Variants of a minibinder against a PRC-barrel protein

The target is a PRC-barrel domain-containing protein from Actinomycetota.

Target sequence: MELWNYRPDVYDRNQSLDLVGYHVQATDGKIGSIDEATYEVGESYVIIDTGPWIFGKKVMLPGSVITRIDPQERNVYVSRTKEEIKNAPEFDEGSFKEPDYRQRLGDYYGRFPQTF

Starting minibinder sequence: HETPREQLLRRIREIVRRKTIREPELEAKLAETRAAAEAGGSEEARAKYEAARAQLERFLRSQRFLYANLLAELASV

Predicted starting complex, target first:
């Protein structure tokens, strides 16, 4: 499974479901809500507004870590813990080049086995 | 029970709503940060401009995907 794709059995690319606004659930609790999403093959990811959890910060998750989407409750479930997400390379909108950041993030999340 | 046509119309309305509300917000942020950076701005001002530009670009890419798939669904009806 390509890290930067949504899983085909989780996200149906033919239905154009808009993920912005969905609540994101790590395996051990809520981490925030989706602020932005992309959908291109090989470049699918979400940017999450963490609210009070990591104050003033957003996080990026590659699309393949999403294991379940519930459109009725507007929930997205990911295969990582809050601690794993907190320890990822920091997403900084103000000072990073997106391709370099995505390479570092890909190296980080590519080391964890898919558990869900 | 919402019919397939009603589901499609709702998704169209959601995309139009985001374009009419969110896109102008992102364009305004881009214009504001661009002006600050052009005024001989600090490294911080230039970084904010680049972040605003990237955010708008991501939004436009996502809108193109969602819109294209809706058009394909309409053509298949």
């Amino acid at each position: 499974m390509e890290l930067w794709n949504y899983r085909p059995d989780v996200y149906d690319r033919n239905q154009s479901l808009d993920l912005v606004g969905y609540h994101v659930q790590a395996t051990d609790g809520k981490i925030g809500s989706i602020d932005e999403a992309t959908y291109e093959v090989g470049e699918s990811y979400v940017i999450i507004d963490t609210g009070p959890w990591i104050f003033g910060k957003k996080v990026m998750l590659p699309g393949s870590v999403i294991t379940r989407i519930d459109p009725q409750e507007r929930n997205v479930y990911v295969s990582r813990t809050k601690e794993e997400i907190k320890n990822a390379p920091e997403f900084d909108e103000g000072s990073f080049k997106e391709p370099d950041y995505r390479q570092r993030l890909g190296d980080y999340y590519g080391r964890f086995p898919q558990t869900f | 029970h919402e019919t397939p046509r009603e589901q499609l119309l709702r998704r169209i309305r959601e995309i139009v709503r985001r374009k009419t509300i969110r896109e102008p917000e992102l364009e305004a942020k881009l214009a504001e940060t661009r002006a600050a950076a052009e005024a001989g701005g600090s490294e911080e001002a230039r970084a904010k401009y680049e972040a605003a530009r990237a955010q708008l670009e991501r939004f436009l890419r996502s809108q193109r995907f969602l819109y294209a798939n809706l058009l394909a669904e309409l053509a298949s009806v």

All structures and effects described here come from computational prediction, and none has been measured.

1. The first mutant changes Arg18 to Lys and Arg22 to Glu in the binder's first helix. Arg18 forms a salt bridge with target Asp18 and rests against Val20, while Arg22 only grazes target Asp35. The takeaway for this pair is that predicted binding deteriorates, so the starting design remains the running best. No reliable pose emerges. Glutamate near Asp35 could be repelled, or the shorter lysine could pair less well with Asp18, but this mutant cannot separate the two.

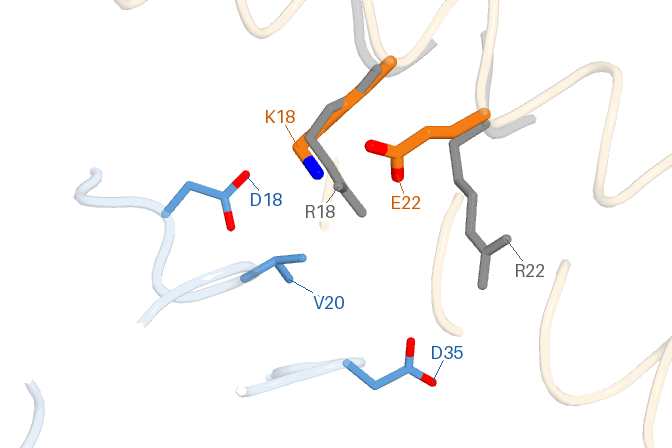
Arg18 to Lys and Arg22 to Glu, with old side chains gray, new ones orange, and target Asp18, Val20 and Asp35 blue. In every panel, a dashed line is a polar contact in that particular model; the text goes by what most predictions agree on, which may be fewer bonds.

2. Next is Arg58 to Glu, in the binder's second helix. The arginine makes a salt bridge with target Glu36 and lies against Thr38 and Tyr45, all strand residues. The predicted effect on binding is severely detrimental. The mutant cannot be placed with confidence, but the likely problem is that an attraction to Glu36 becomes a repulsion between two carboxylates.

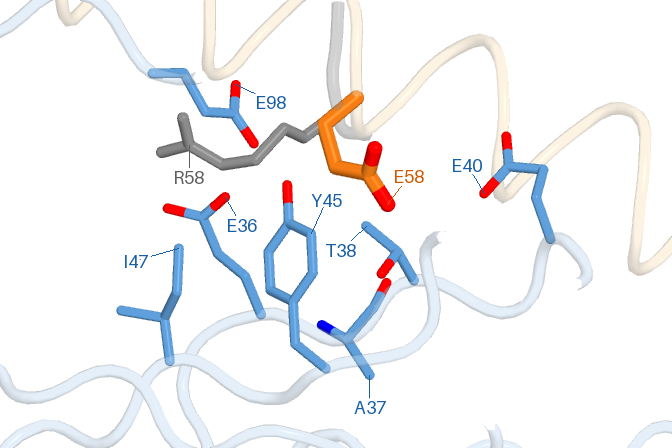
Arg58 to Glu, overlaid on the earlier pose near target Glu36, Thr38 and Tyr45.

3. This mutant changes Leu66 to Lys in the second helix, where the leucine nestles against target Ser16, Asp18 and Tyr39. The binder bearing lysine is predicted to underperform the running best by a wide margin, and its pose is uncertain. Although Asp18 offers a negative charge nearby, that probably cannot compensate for losing leucine's compact, nonpolar fit against these loops.

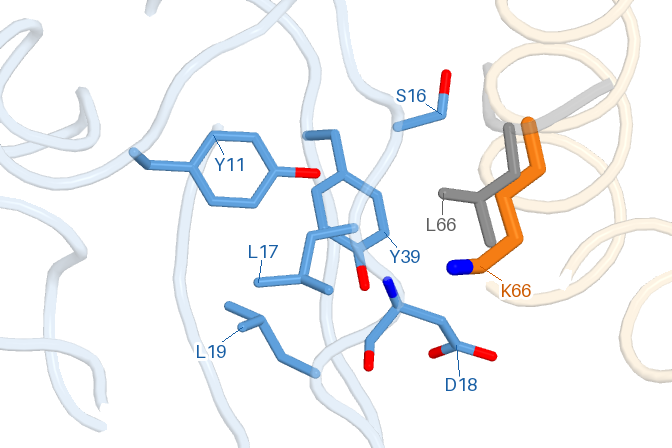
Leu66 to Lys among target Ser16, Asp18 and Tyr39.

4. Arg58 to Met puts a long, uncharged side chain where the binder's arginine meets target Glu36, Thr38 and Tyr45. The change badly hurts predicted binding and leaves no dependable pose. Methionine can imitate arginine's hydrocarbon stem but cannot form its salt bridge, which suggests that packing alone is insufficient here.

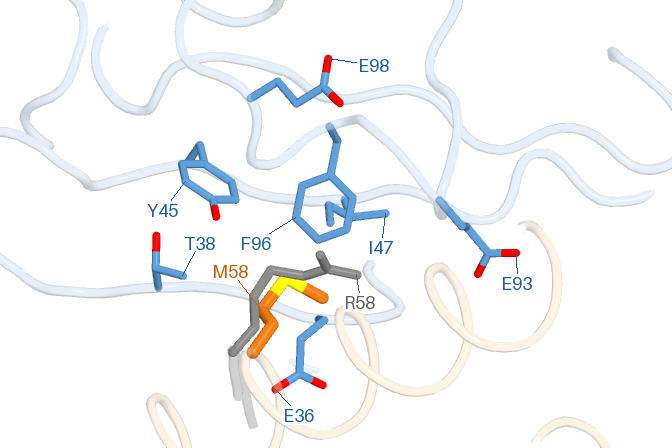
Arg58 to Met beside target Glu36, Thr38, Tyr45 and Ile47.

5. Arg18 to Ala trims the binder side chain that reaches target Asp18 and Val20. With alanine, computed binding comes out about equal to the running best, and the change is not kept. Ala18 makes no lasting contact, and binder Glu14 now sits near the like-charged target Asp18. This salt bridge appears dispensable. That casts suspicion on Glu22 in the first mutant, though it is never tested alone.

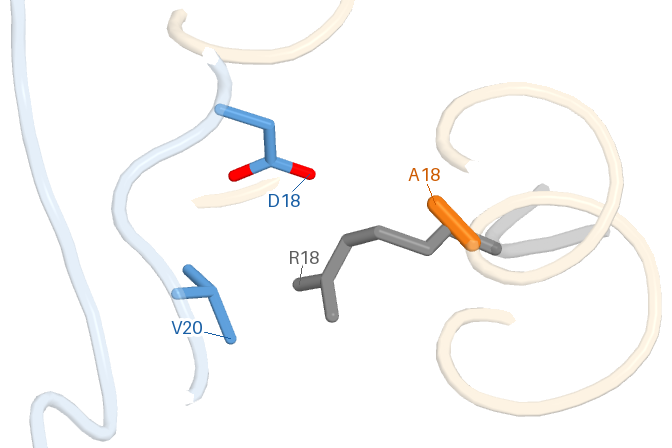
Arg18 to Ala with target Asp18 and Val20.

6. Ser62 to Met enlarges a small second-helix residue that lies against target Tyr39. The takeaway here is that predicted binding deteriorates. Methionine still touches Tyr39 and also reaches target Val20, so an added contact is no guarantee of improvement. Its bulk may keep the helix from settling close to the target.

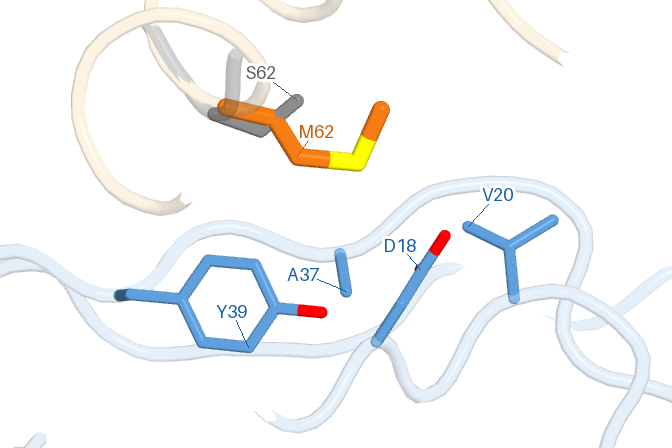
Ser62 to Met near target Val20, Ala37 and Tyr39.

7. Arg58 to Gln substitutes a neutral amide for the binder's charged partner of target Glu36. The effect on modelled binding is strongly detrimental, with no trustworthy pose to inspect. Glutamine can donate hydrogen bonds, but it is shorter than arginine and uncharged. Together with the glutamate and methionine results, this points to a need for arginine's combination of reach and positive charge.

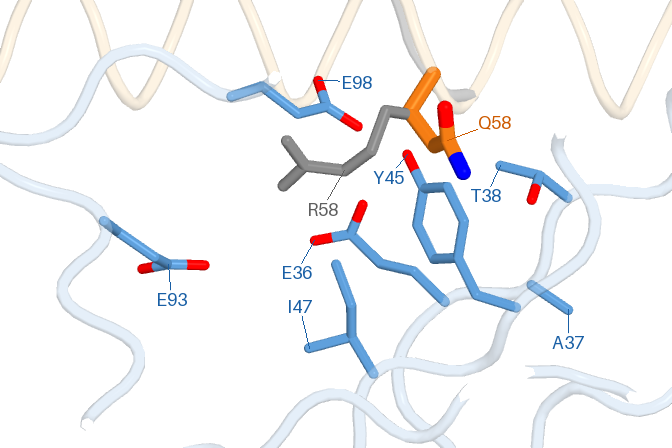
Arg58 to Gln, superimposed on the earlier pose with target Glu36, Thr38 and Tyr45.

8. Two binder neighbors change together, Phe65 to Ile and Leu66 to Gly. Phe65 touches target Tyr11, Arg13 and Tyr39, and Leu66 touches target Ser16, Asp18 and Tyr39. The binder bearing both falls far short of the running best in the prediction, and its placement is unresolved. Glycine removes leucine's packing and tends to destabilize helices, making it a plausible cause, though isoleucine may contribute.

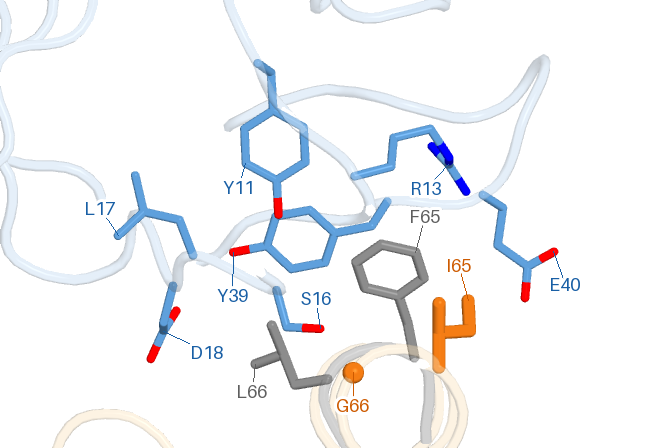
Phe65 to Ile and Leu66 to Gly with target Tyr11, Arg13, Ser16, Asp18 and Tyr39.

9. Gln55 to Tyr and Arg61 to Phe put two aromatic rings on the second helix. Gln55 hydrogen-bonds to target Glu36, and Arg61 forms a salt bridge with target Glu40. The pair greatly hurts predicted binding, and no convincing pose is found. Bulky rings probably suit this acidic surface less well than the polar groups they replace, but the loss cannot be assigned to either change.

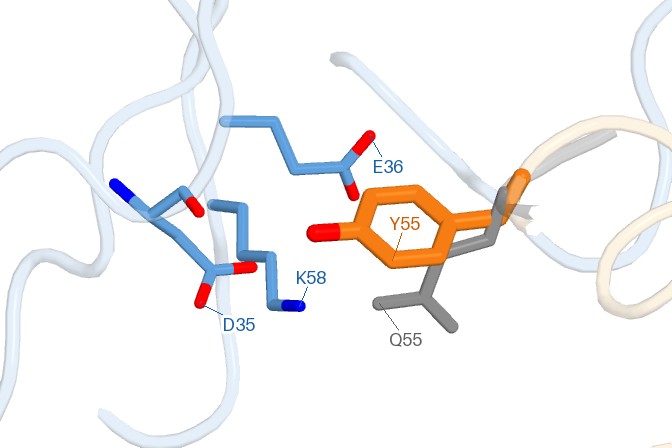
Gln55 to Tyr, laid onto the earlier pose near target Asp35, Glu36 and Lys58.

10. Leu70 to Ile alters a second-helix residue that only brushes target Ser16. With isoleucine, predicted binding comes out level with the running best, and leucine stays. The new side chain makes the same glancing contact, so there is probably too little packing for the position of the branch to matter.

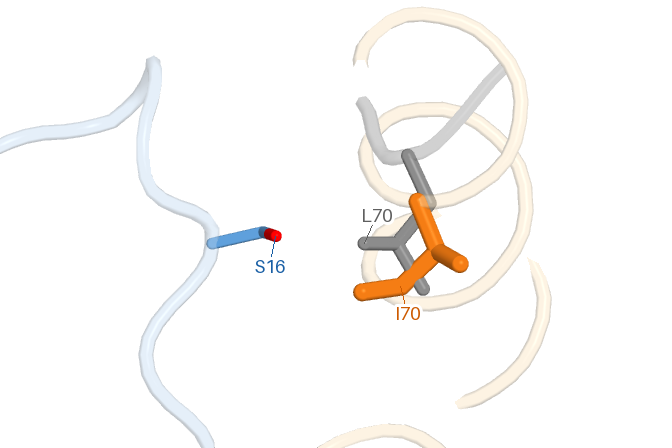
Leu70 to Ile next to target Ser16.

11. Ser62 to Phe places a rigid ring where the binder's serine meets target Tyr39. The takeaway is that computed binding deteriorates sharply. There is no reliable pose, but a larger loss than with flexible methionine fits the idea that space is tight here.

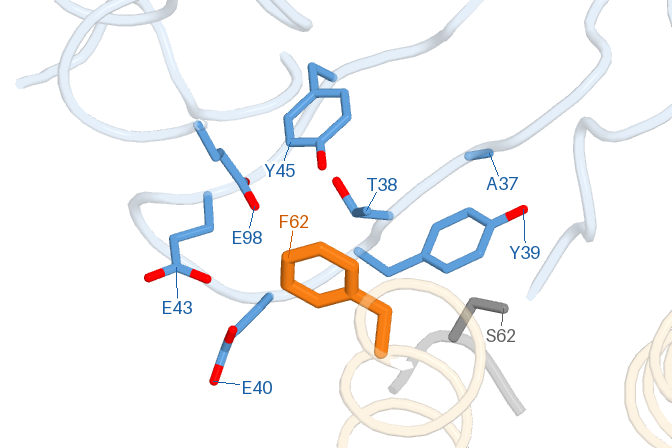
Ser62 to Phe beside target Ala37, Thr38, Tyr39 and Glu40.

12. Phe65 to Ser removes the binder ring that contacts target Tyr11, Arg13 and Tyr39. The predicted effect on binding is neutral, and the change is not carried forward. Serine retains only Tyr39. Elsewhere, binder Arg61 gains a salt bridge with target Glu98, and binder Asn69 and Leu70 engage target Ser16, while some packing on target Glu36 and Thr38 disappears. These gains and losses may roughly cancel.

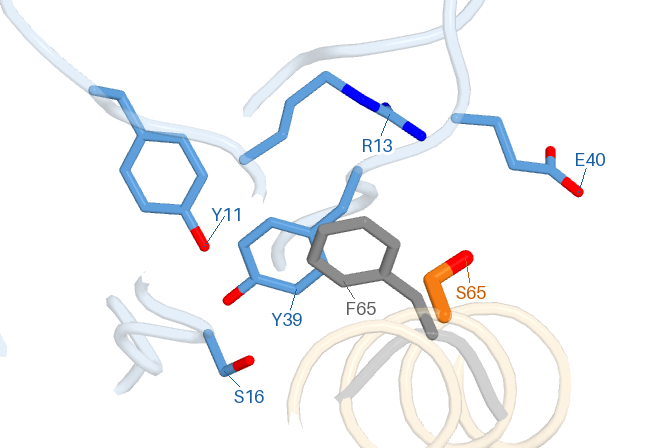
Phe65 to Ser with target Tyr11, Arg13 and Tyr39.

13. Ser62 to Tyr keeps a hydroxyl on the binder residue facing target Tyr39, now at the end of a ring. The binder bearing tyrosine is expected to perform far below the running best, and it has no well-defined pose. All three larger replacements fare worse than serine, so size is the likeliest common problem.

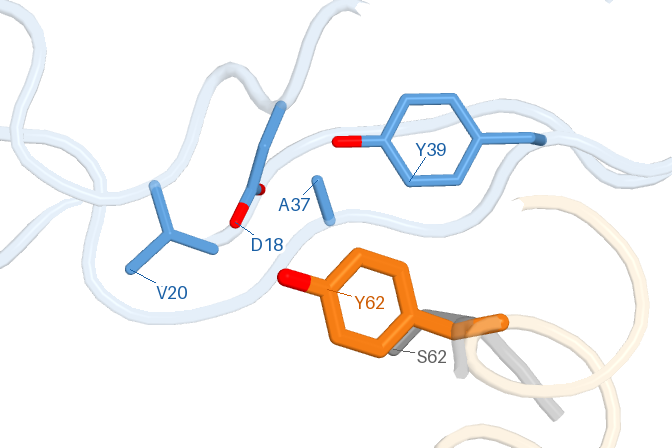
Ser62 to Tyr near target Asp18, Val20, Ala37 and Tyr39.

14. Asn69 to Tyr replaces a second-helix amide that hydrogen-bonds to the backbone of target Arg13 and touches Ser16. The change is neutral for predicted binding, so asparagine is retained. Tyrosine gives up those contacts and leans on target Asn14 instead. This loop seems able to accommodate either arrangement.

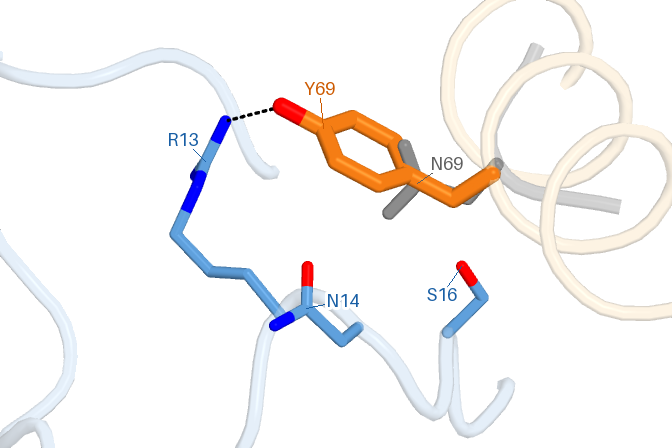
Asn69 to Tyr alongside target Arg13, Asn14 and Ser16.

15. Leu66 to Asn puts a polar side chain of similar shape at the binder position contacting target Ser16, Asp18 and Tyr39. With asparagine, modelled binding comes out much weaker than for the running best. The pose is uncertain, but this result and the lysine mutant both suggest that the site depends on leucine's hydrophobic surface.

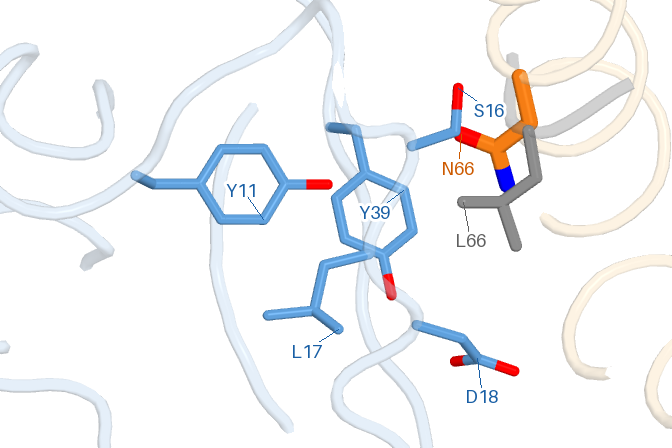
Leu66 to Asn among target Ser16, Leu17, Asp18 and Tyr39.

16. This mutant combines Ala47 to Arg and Gln55 to Lys in the second helix. Ala47 touches target Gly94, and Gln55 hydrogen-bonds to target Glu36. The takeaway is that predicted binding improves, making this the new running best. Arg47 keeps the Gly94 contact and adds a salt bridge with target Asp92. Lys55 lies against target Glu36 and pairs with Asp35 and Glu93, although it also approaches the target's positively charged Lys58. Better charge matching probably outweighs that repulsion, but neither change can be credited alone.

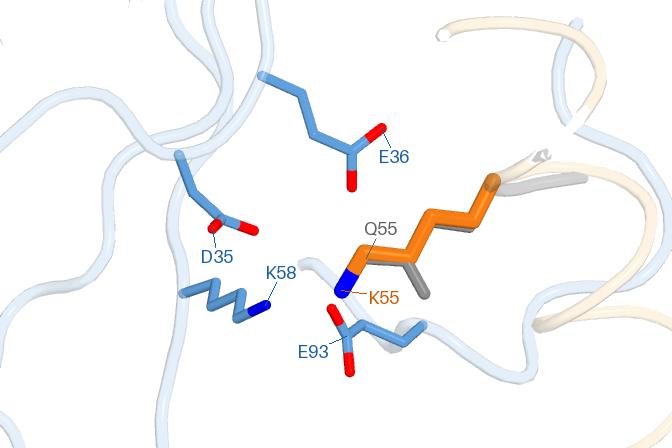
Gln55 to Lys with target Asp35, Glu36, Lys58 and Glu93.

17. On that background come Glu50 to Ser and Arg58 to Asp. Binder Glu50 rests on target Phe96, while binder Arg58 pairs with target Glu36 and contacts Thr38, Tyr45 and Ile47. The computed effect on binding is highly detrimental, and no credible pose remains. A short acidic residue facing Glu36 fits the earlier losses at position 58, although the contribution of Ser50 is unknown.

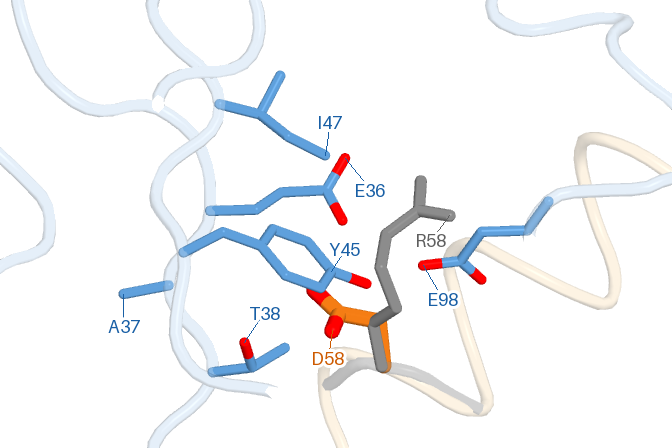
Arg58 to Asp, overlaid on the earlier pose with target Glu36, Thr38, Tyr45 and Ile47.

18. Phe65 to Val puts a small, branched side chain in place of the binder ring touching target Tyr11, Arg13 and Tyr39. The binder bearing valine is predicted to outperform the running best and replaces it. Val65 sits against target Tyr39 and Glu40. Binder Arg61 gains a salt bridge with target Glu98 and binder Arg11 a hydrogen bond to the backbone of target Asn14, while binder Arg18 leaves target Val20. The Glu98 bridge also appears with serine at position 65, so removing the ring may let the helix reseat. Valine may add better nonpolar packing, though the two are tested on different backgrounds.

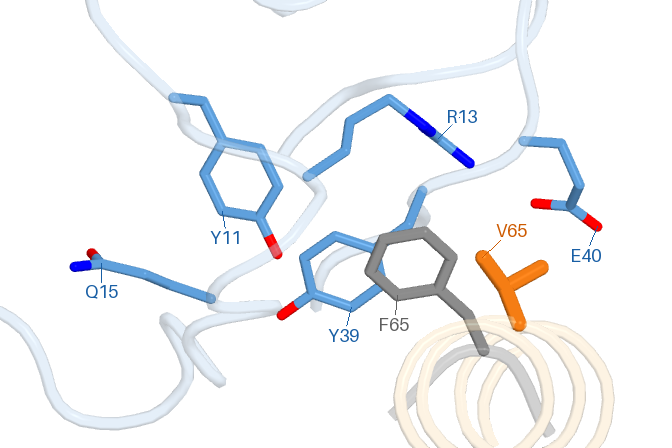
Phe65 to Val near target Tyr11, Arg13, Tyr39 and Glu40.

19. Gln63 to Lys changes a second-helix residue with no consistent target contact. The change greatly helps predicted binding and is kept. Lys63 has no consistent contact either, so direct interactions do not explain the gain. In the binder's first helix, Ile15 now touches target Asp18 and Lys19 forms a salt bridge with it, while Arg11 trades its hydrogen bond to the backbone of target Asn14 for one to Ser16. Some packing on target Gln15 and Tyr45 is lost. Lysine might shift the helices or improve overall attraction to the acidic target.

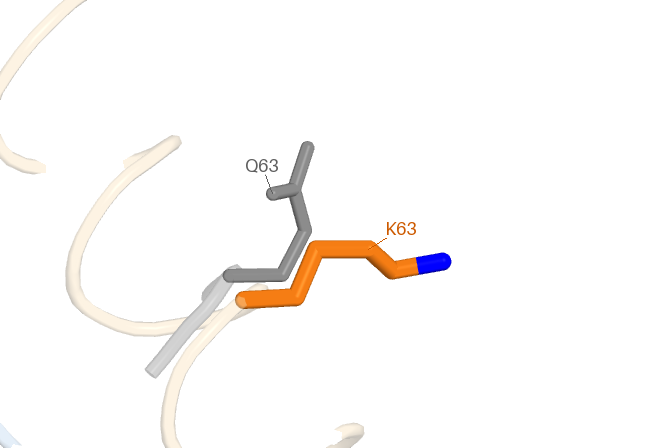
Gln63 to Lys, with no target residue close enough to be drawn.

The best design overall carries Ala47 to Arg, Gln55 to Lys, Gln63 to Lys and Phe65 to Val. It is predicted to bind far better than the start, with a confidently modelled interface.

Final sequence: HETPREQLLRRIREIVRRKTIREPELEAKLAETRAAAEAGGSEEARRKYEAARAKLERFLRSKRVLYANLLAELASV

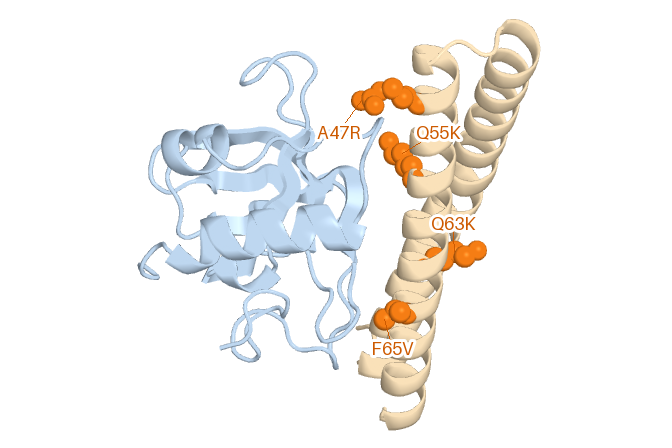
The final complex, with the target pale blue, the binder pale orange and side chains that differ from the start as orange spheres.

For this target, the predictions favor a positively charged second helix facing the acidic strands and loops. Binder Arg58, paired with target Glu36, tolerates none of the replacements tried. Around it, Arg47 reaches target Asp92, Lys55 reaches target Asp35, and Arg61 reaches target Glu40 and Glu98. Lysine is also favored at binder position 63, apparently for indirect reasons.

Near target Tyr39, the predictions favor a close fit: small serine at binder position 62, where it ends up hydrogen-bonding to the backbone of target Ala37, compact valine at 65, and hydrophobic leucine at 66. Binder positions 18, 69 and 70 look more forgiving, each accepting a replacement with little effect. The predictions argue against neutral or acidic residues at 58, bulk at 62, polar or charged residues at 66, and aromatic rings at 55 and 61 together.